# Designing a minibinder for a CdiA-CT RNase A domain

The target was the bacterial CdiA-CT RNase A domain-containing protein from an Acidobacteriota bacterium.

Target sequence: MWRRPLRAARATSRLGLVVIALVATLGGCAEPPVYPAPAGAPAPHDLARDEALGGHTLARHVGRTEAELRARLTRERSLAAASTFSDRATAEQAVALALTAHHARIERWRRRGPHRPNLTLDQRAPSGVQWGTTLRRGDRRPRPASSARVVLRARGDGFYVLTAYPTEGS

Starting minibinder: MAMGRLSRAGRAAVRAASRRLPPRGRRQFRRLLRRARRLERRGASFPEREAIFNEISDFAHDNGLIKALNPFLLDISLY

Predicted complex (target, then binder):
């Protein structure tokens, strides 16, 4: 006779604690290690689903080299900065955090109907976490980026992630 | 937005999508593209450029062309 759990999980997981991001060296030569989600962090957001709907986070803002960021600034003269998440896992974690942290704002925006304008969210990374790099126009080298901007586009009563990219925190 | 400087993949995507559209859909697509080019030449405001991007994205979605047009949508993205 084996024991059943009598009650559905209240996962009383302790808030997993400490966020220490290990960011591998810049450049395109090595991927940073995938950092396990801290306890209590939301599940990663699947950006490939958004790409199938017209999003471009993965194609534009993930794993881009410094040369690619620089080429984008050369091509798009009005662009003040070009940026990239270190890898897909980092981008999906950053988006998941933003969607969770701004849930109430997203719900108010969704209730405005299917023709609502895009919603822009700004999210800080957890302390000590670098999500990627930003190359400002005029700078010689990319700078660390520990925030992100996430842009949501309406689709019916719901939404998809149109784009997300790391930003310098303010 | 880079309507005047599409990548090779972006141009190919526009051609491929146009071939899949029936004549009425192709005419609507051309009208959207002309309007996007005009807005870019005039230096249209960010909200105006965002609205035309959204219209083009809606058109692609409604016609089952999101995957086919992704290189083009990337070229004309505002972010």
């Amino acid at each position: 006779m084996w024991r059943r759990p009598l009650r559905a999980a209240r996962a009383t997981s302790r808030l997993g604690l400490v966020v220490i991001a290990l960011v591998a060296t810049l450049g395109g030569c090595a991927e940073p290690p995938v950092y396990p989600a801290p306890a209590g962090a939301p599940a990663p957001h699947d950006l490939a689903r958004d790409e199938a709907l017209g999003g471009h986070t993965l194609a534009r803002h993930v794993g881009r080299t410094e040369a690619e960021l620089r080429a984008r600034l050369t091509r798009e003269r009005s662009l003040a900065a070009a940026s990239t998440f270190s890898d897909r896992a980092t981008a999906e974690q950053a988006v998941a955090l933003a969607l969770t942290a701004h849930h109430a704002r997203i719900e108010r925006w969704r209730r405005r109907g299917p023709h609502r304008p895009n919603l822009t969210l700004d999210q800080r990374a957890p302390s000590g976490v670098q999500w990627g790099t930003t190359l400002r126009r005029g700078d010689r080298r990319p700078r660390p980026a520990s925030s992100a901007r996430v842009v949501l586009r309406a689709r019916g009563d719901g939404f998809y992630v149109l784009t997300a990219y790391p930003t310098e925190g303010s | 937005m880079a309507m005047g400087r599409l990548s090779r993949a972006g141009r190919a995507a526009v051609r491929a999508a146009s071939r899949r559209l029936p004549p009425r859909g192709r005419r609507q697509f051309r009208r959207l593209l002309r309007r996007a080019r005009r807005l870019e030449r005039r230096g249209a405001s960010f909200p105006e450029r965002e609205a035309i991007f959204n219209e083009i994205s809606d058109f692609a979605h409604d016609n089952g062309l999101i995957k086919a047009l992704n290189p083009f949508l990337l070229d004309i993205s505002l972010y």

All structures and changes in binding described here were computed, and none was measured.

## The terminal loops

The first mutant combined two substitutions in the binder's terminal loops, R to Y at position 5 and Y to L at position 79. R5 had made a backbone hydrogen bond to target R75. Y79 had rested against target V151, L162, T163 and Y165, with backbone hydrogen bonds to target R60 and R72. Predicted affinity fell, and no reliable binding pose emerged. Leucine may have been too small for the surface that the ring had covered, but this mutant could not separate the two substitutions.

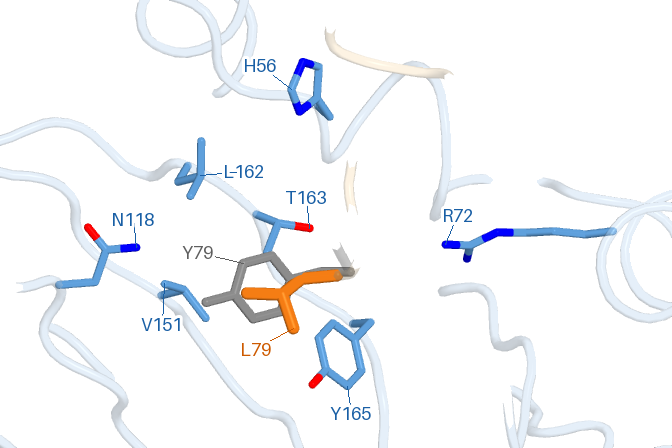
Y to L at position 79 near target V151, L162, T163 and Y165, with the old side chain gray, the new one orange and target residues blue. These views use one predicted model apiece and draw its polar contacts as dashes; the discussion ignores those that don't recur across predictions.

R to A at position 5 was tried on the starting design, shortening the residue whose backbone bonded to target R75. Predicted affinity held about level, so the baseline stayed. Alanine only grazed R75, and the backbone bond from binder Y79 to target R60 disappeared. Neither bond seemed essential.

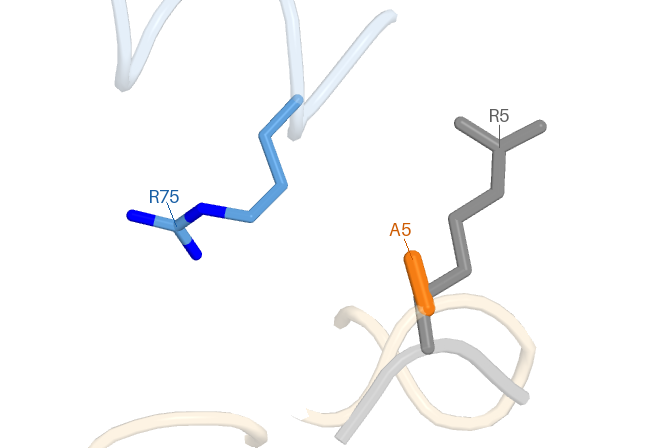
R to A at position 5, with target R75.

R to Y at position 5 then probed the same contact with target R75, this time as a lone substitution. Again predicted affinity hardly moved, and the mutant was set aside. The tyrosine made no lasting contact with the target. Since it was tolerated alone, replacing Y79 had probably caused the first mutant's decline.

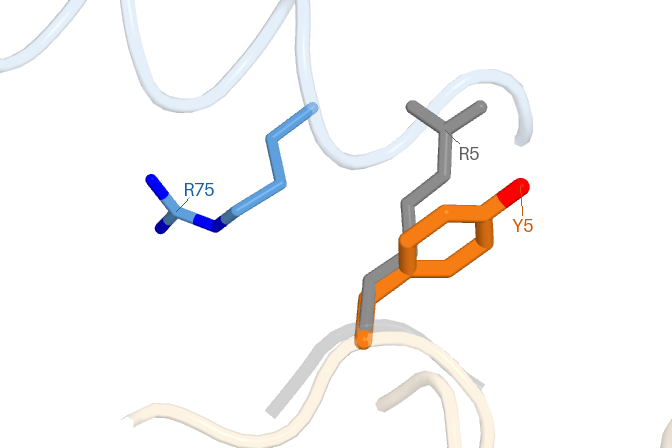
R to Y at position 5, with target R75.

## Helix 4 and helix 2

In helix 4, N to D at position 70 altered a side chain that had hydrogen-bonded to the backbone of target E51. This lowered predicted affinity and left the pose uncertain. An asparagine amide can donate a hydrogen bond to a backbone carbonyl, whereas charged aspartate cannot, and the new negative charge may also have been unwelcome near a glutamate.

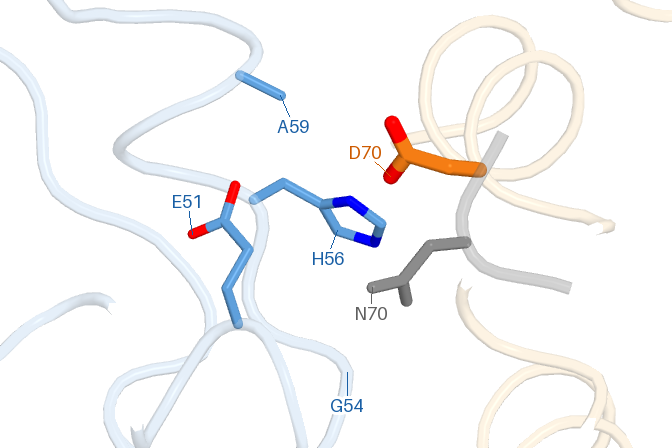
N to D at position 70, with target E51, G54, H56 and A59.

Another mutant paired G to R at position 25, in helix 2, with I to V at position 66, in helix 4. G25 had no consistent contact with the target, while I66 had leaned on target L53 and G54. Predicted affinity rose, and both substitutions entered the baseline.

R25 stayed clear of the target, V66 touched only L53, and binder H61 now packed against L53 too. The smaller valine may have let the helices settle differently, or arginine may have steadied helix 2 better than flexible glycine. Neither was tested alone, so the credit could not be assigned.

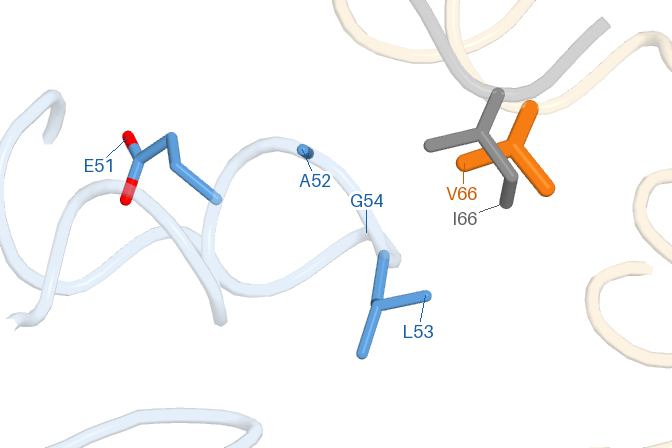
I to V at position 66, with target E51, A52, L53 and G54.

## The acidic side chains

D to A at position 58, in helix 3, removed the carboxylate that formed a salt bridge with target R153. Predicted affinity fell sharply. No dependable pose remained, suggesting that this charge pair helped hold the binder in place.

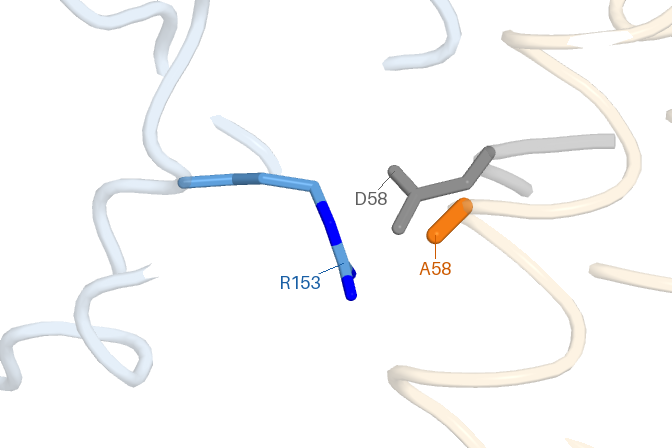
D to A at position 58, with target R153.

D to L at position 75 replaced an acid in helix 4. It had formed a salt bridge with target R75 in the starting design, but in the current baseline it only brushed target R60 and R75. The drop in predicted affinity was large, and the complex could not be modelled with confidence. Such light contacts did not explain so great a loss, although a negative charge can attract nearby arginines without a fixed bond.

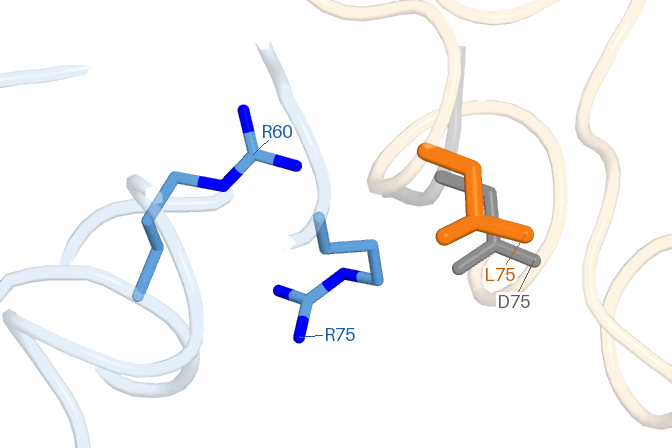
D to L at position 75, with target R60 and R75.

D to T at position 58 put a small polar residue in place of the salt-bridge partner of target R153. Here too, predicted affinity fell steeply, with no trustworthy pose. A neutral hydroxyl was apparently no substitute for the carboxylate.

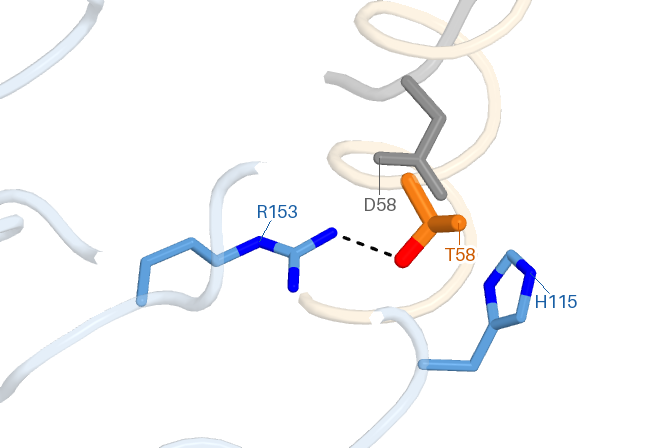
D to T at position 58, with target H115 and R153.

D to W at position 58 exchanged the same salt bridge for a large aromatic ring. Predicted affinity was far below the baseline, and the pose was again unresolved. Tryptophan can stack against arginine, but small, polar and bulky replacements had now all fared badly, pointing to their shared lack of negative charge.

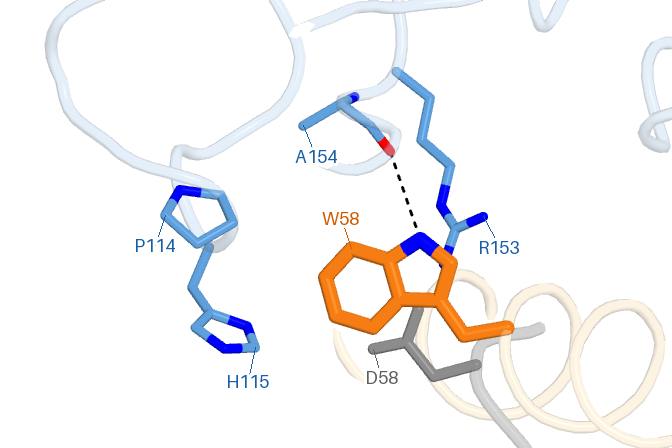
D to W at position 58, with target P114, H115, R153 and A154.

## The surface around target L53 and G54

V to N at position 66 changed the binder residue lying against target L53. Predicted affinity declined, and no convincing pose was found. Isoleucine and valine had both offered that leucine a nonpolar surface, whereas a polar amide was probably costly to bury there.

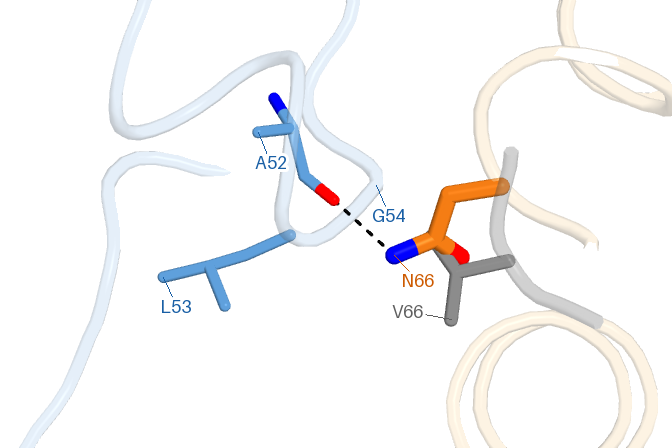
V to N at position 66, with target A52, L53 and G54.

S to E at position 57 lengthened a helix 3 residue that, in the baseline, only skimmed target R153 and Y160. The result was a fall in predicted affinity, even though glutamate packed against R153 and hydrogen-bonded to Y160. It formed no salt bridge, so these contacts may not have repaid the cost of drawing a charge out of water.

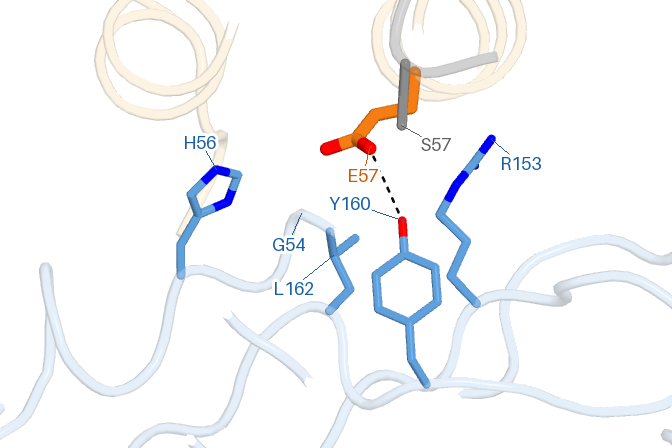
S to E at position 57, with target G54, H56, R153, Y160 and L162.

S to M at position 57 replaced the same lightly touching serine with a long, uncharged side chain. Predicted affinity rose, and M57 joined the baseline. Methionine lay against target G54 and R153, while binder N54 stopped packing on R153 and binder H61 stopped packing on target R155. Taken with the glutamate result, this suggested a space better filled by a nonpolar chain than by a charged one.

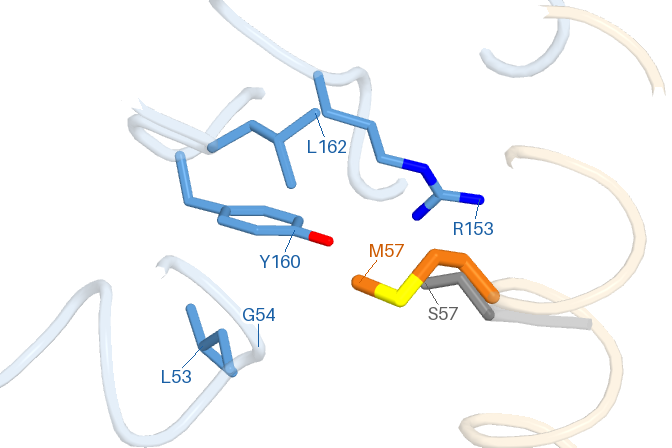
S to M at position 57, with target L53, G54, R153, Y160 and L162.

## The rim of the interface

S to G at position 7 altered a residue in the binder's N-terminal loop that had no persistent target contact. Predicted affinity was essentially unchanged, and serine was kept. Glycine made no stable contact either, consistent with a position that contributed little.

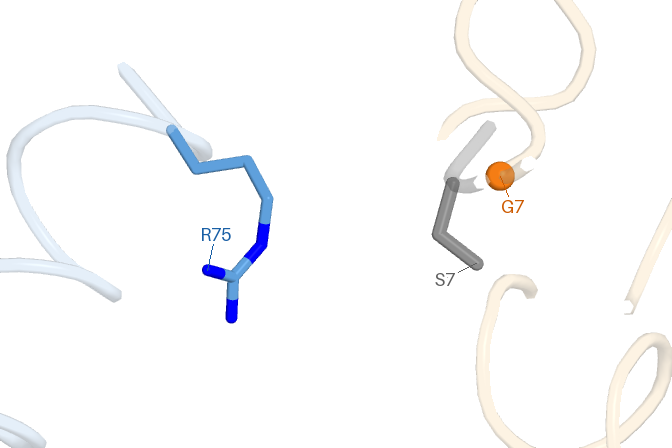
S to G at position 7, with target R75.

E to S at position 50, in helix 3, came together with D to Y at position 75. E50 had packed against and hydrogen-bonded to target N118, and D75 had lightly touched target R60 and R75. The pair lowered predicted affinity and was discarded.

S50 scarcely reached N118, Y75 rested on target R75, and binder Y79 regained its backbone bond to target R60. Losing the acid at position 75 was a plausible cause, given the earlier leucine mutant, but the substitution at position 50 could also have contributed.

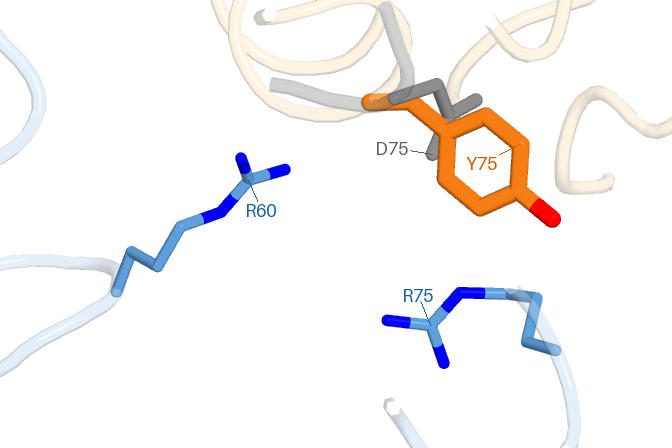
D to Y at position 75, with target R60 and R75.

N to D at position 54 charged a helix 3 residue that had hydrogen-bonded to target N118 and R153, with a further backbone bond to R153. Predicted affinity stayed about the same, so the baseline kept asparagine.

D54 retained the backbone bond and formed a salt bridge with R153, but gave up the bond to N118. Binder S77 and Y79 gained hydrogen bonds to target R60, while packing was lost between binder E50 and target N118 and between binder Y79 and target L162. Gains and losses seemed to cancel.

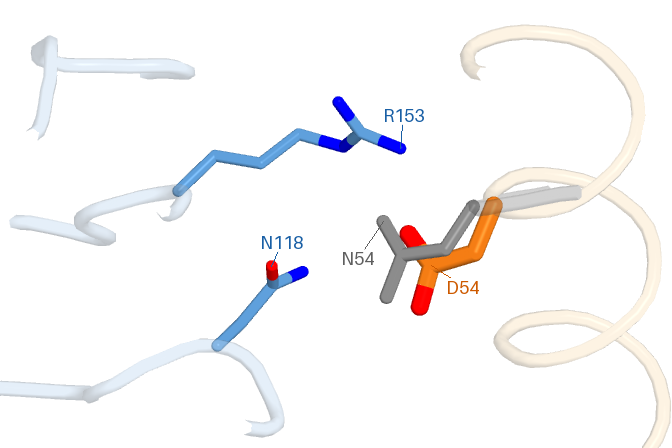
N to D at position 54, with target N118 and R153.

## The C-terminal loop

L to P at position 78 changed the neighbor of binder Y79, a leucine with no regular contact with the target. Predicted affinity rose substantially, and this mutant became the baseline.

Proline itself only grazed target R72 and L79. Elsewhere, binder F53 gained packing against target H56, binder H61 hydrogen-bonded to target Y160, and the backbone of binder S77 bonded to target R60. Binder E50 lost its contacts with target N118. Because proline restricts the backbone, it may have held the tail in a shape suited to the target.

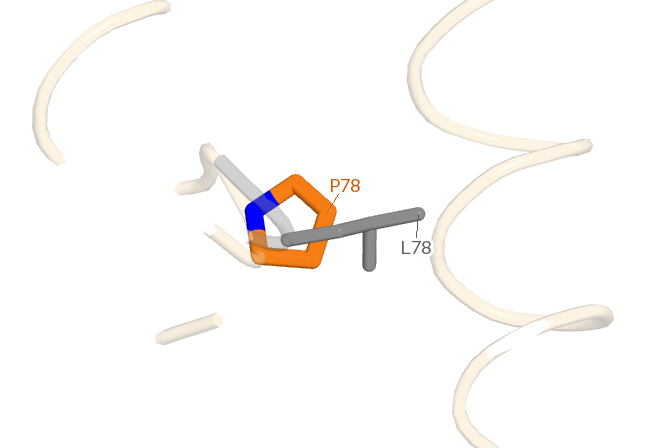
L to P at position 78, with no target residue close enough to be drawn.

## What the target asks of a binder

The best design carried four substitutions: G to R at position 25, S to M at position 57, I to V at position 66 and L to P at position 78. Its predicted affinity was far above that of the starting design, and its interface was modelled with confidence.

Final minibinder: MAMGRLSRAGRAAVRAASRRLPPRRRRQFRRLLRRARRLERRGASFPEREAIFNEIMDFAHDNGLVKALNPFLLDISPY

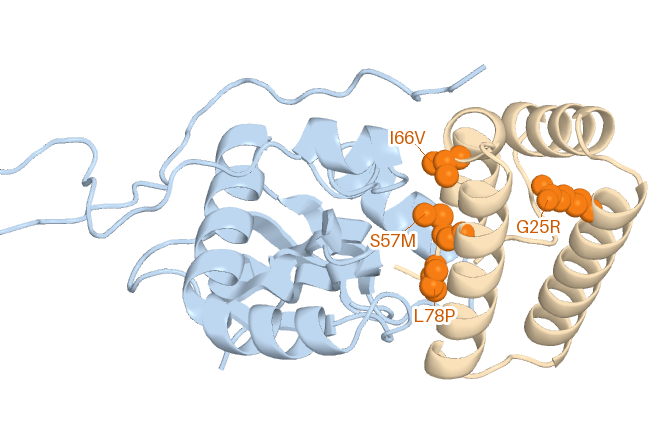
The whole final complex, with the target pale blue, the binder pale orange and the side chains that differ from the start as orange spheres.

In helix 3, the predictions favored aspartate at position 58 facing target R153, methionine at position 57 against target G54 and R153, and either asparagine or aspartate at position 54. In helix 4, they favored a branched nonpolar residue at position 66 against target L53, an amide at position 70 and an acid at position 75. In the tail, they favored proline at position 78, followed by tyrosine covering target V151, L162, T163 and Y165.

Binder F53, H61, L74 and S77 also carried the modelled interface, on target L53, H56, A59, R60, Y160 and L162, but were never varied. Positions 5 and 7 tolerated the substitutions tried.

The predictions argued against removing the charge at position 58 or 75, adding an acid at position 57 or 70, making position 66 polar and, less directly, trading Y79 for leucine.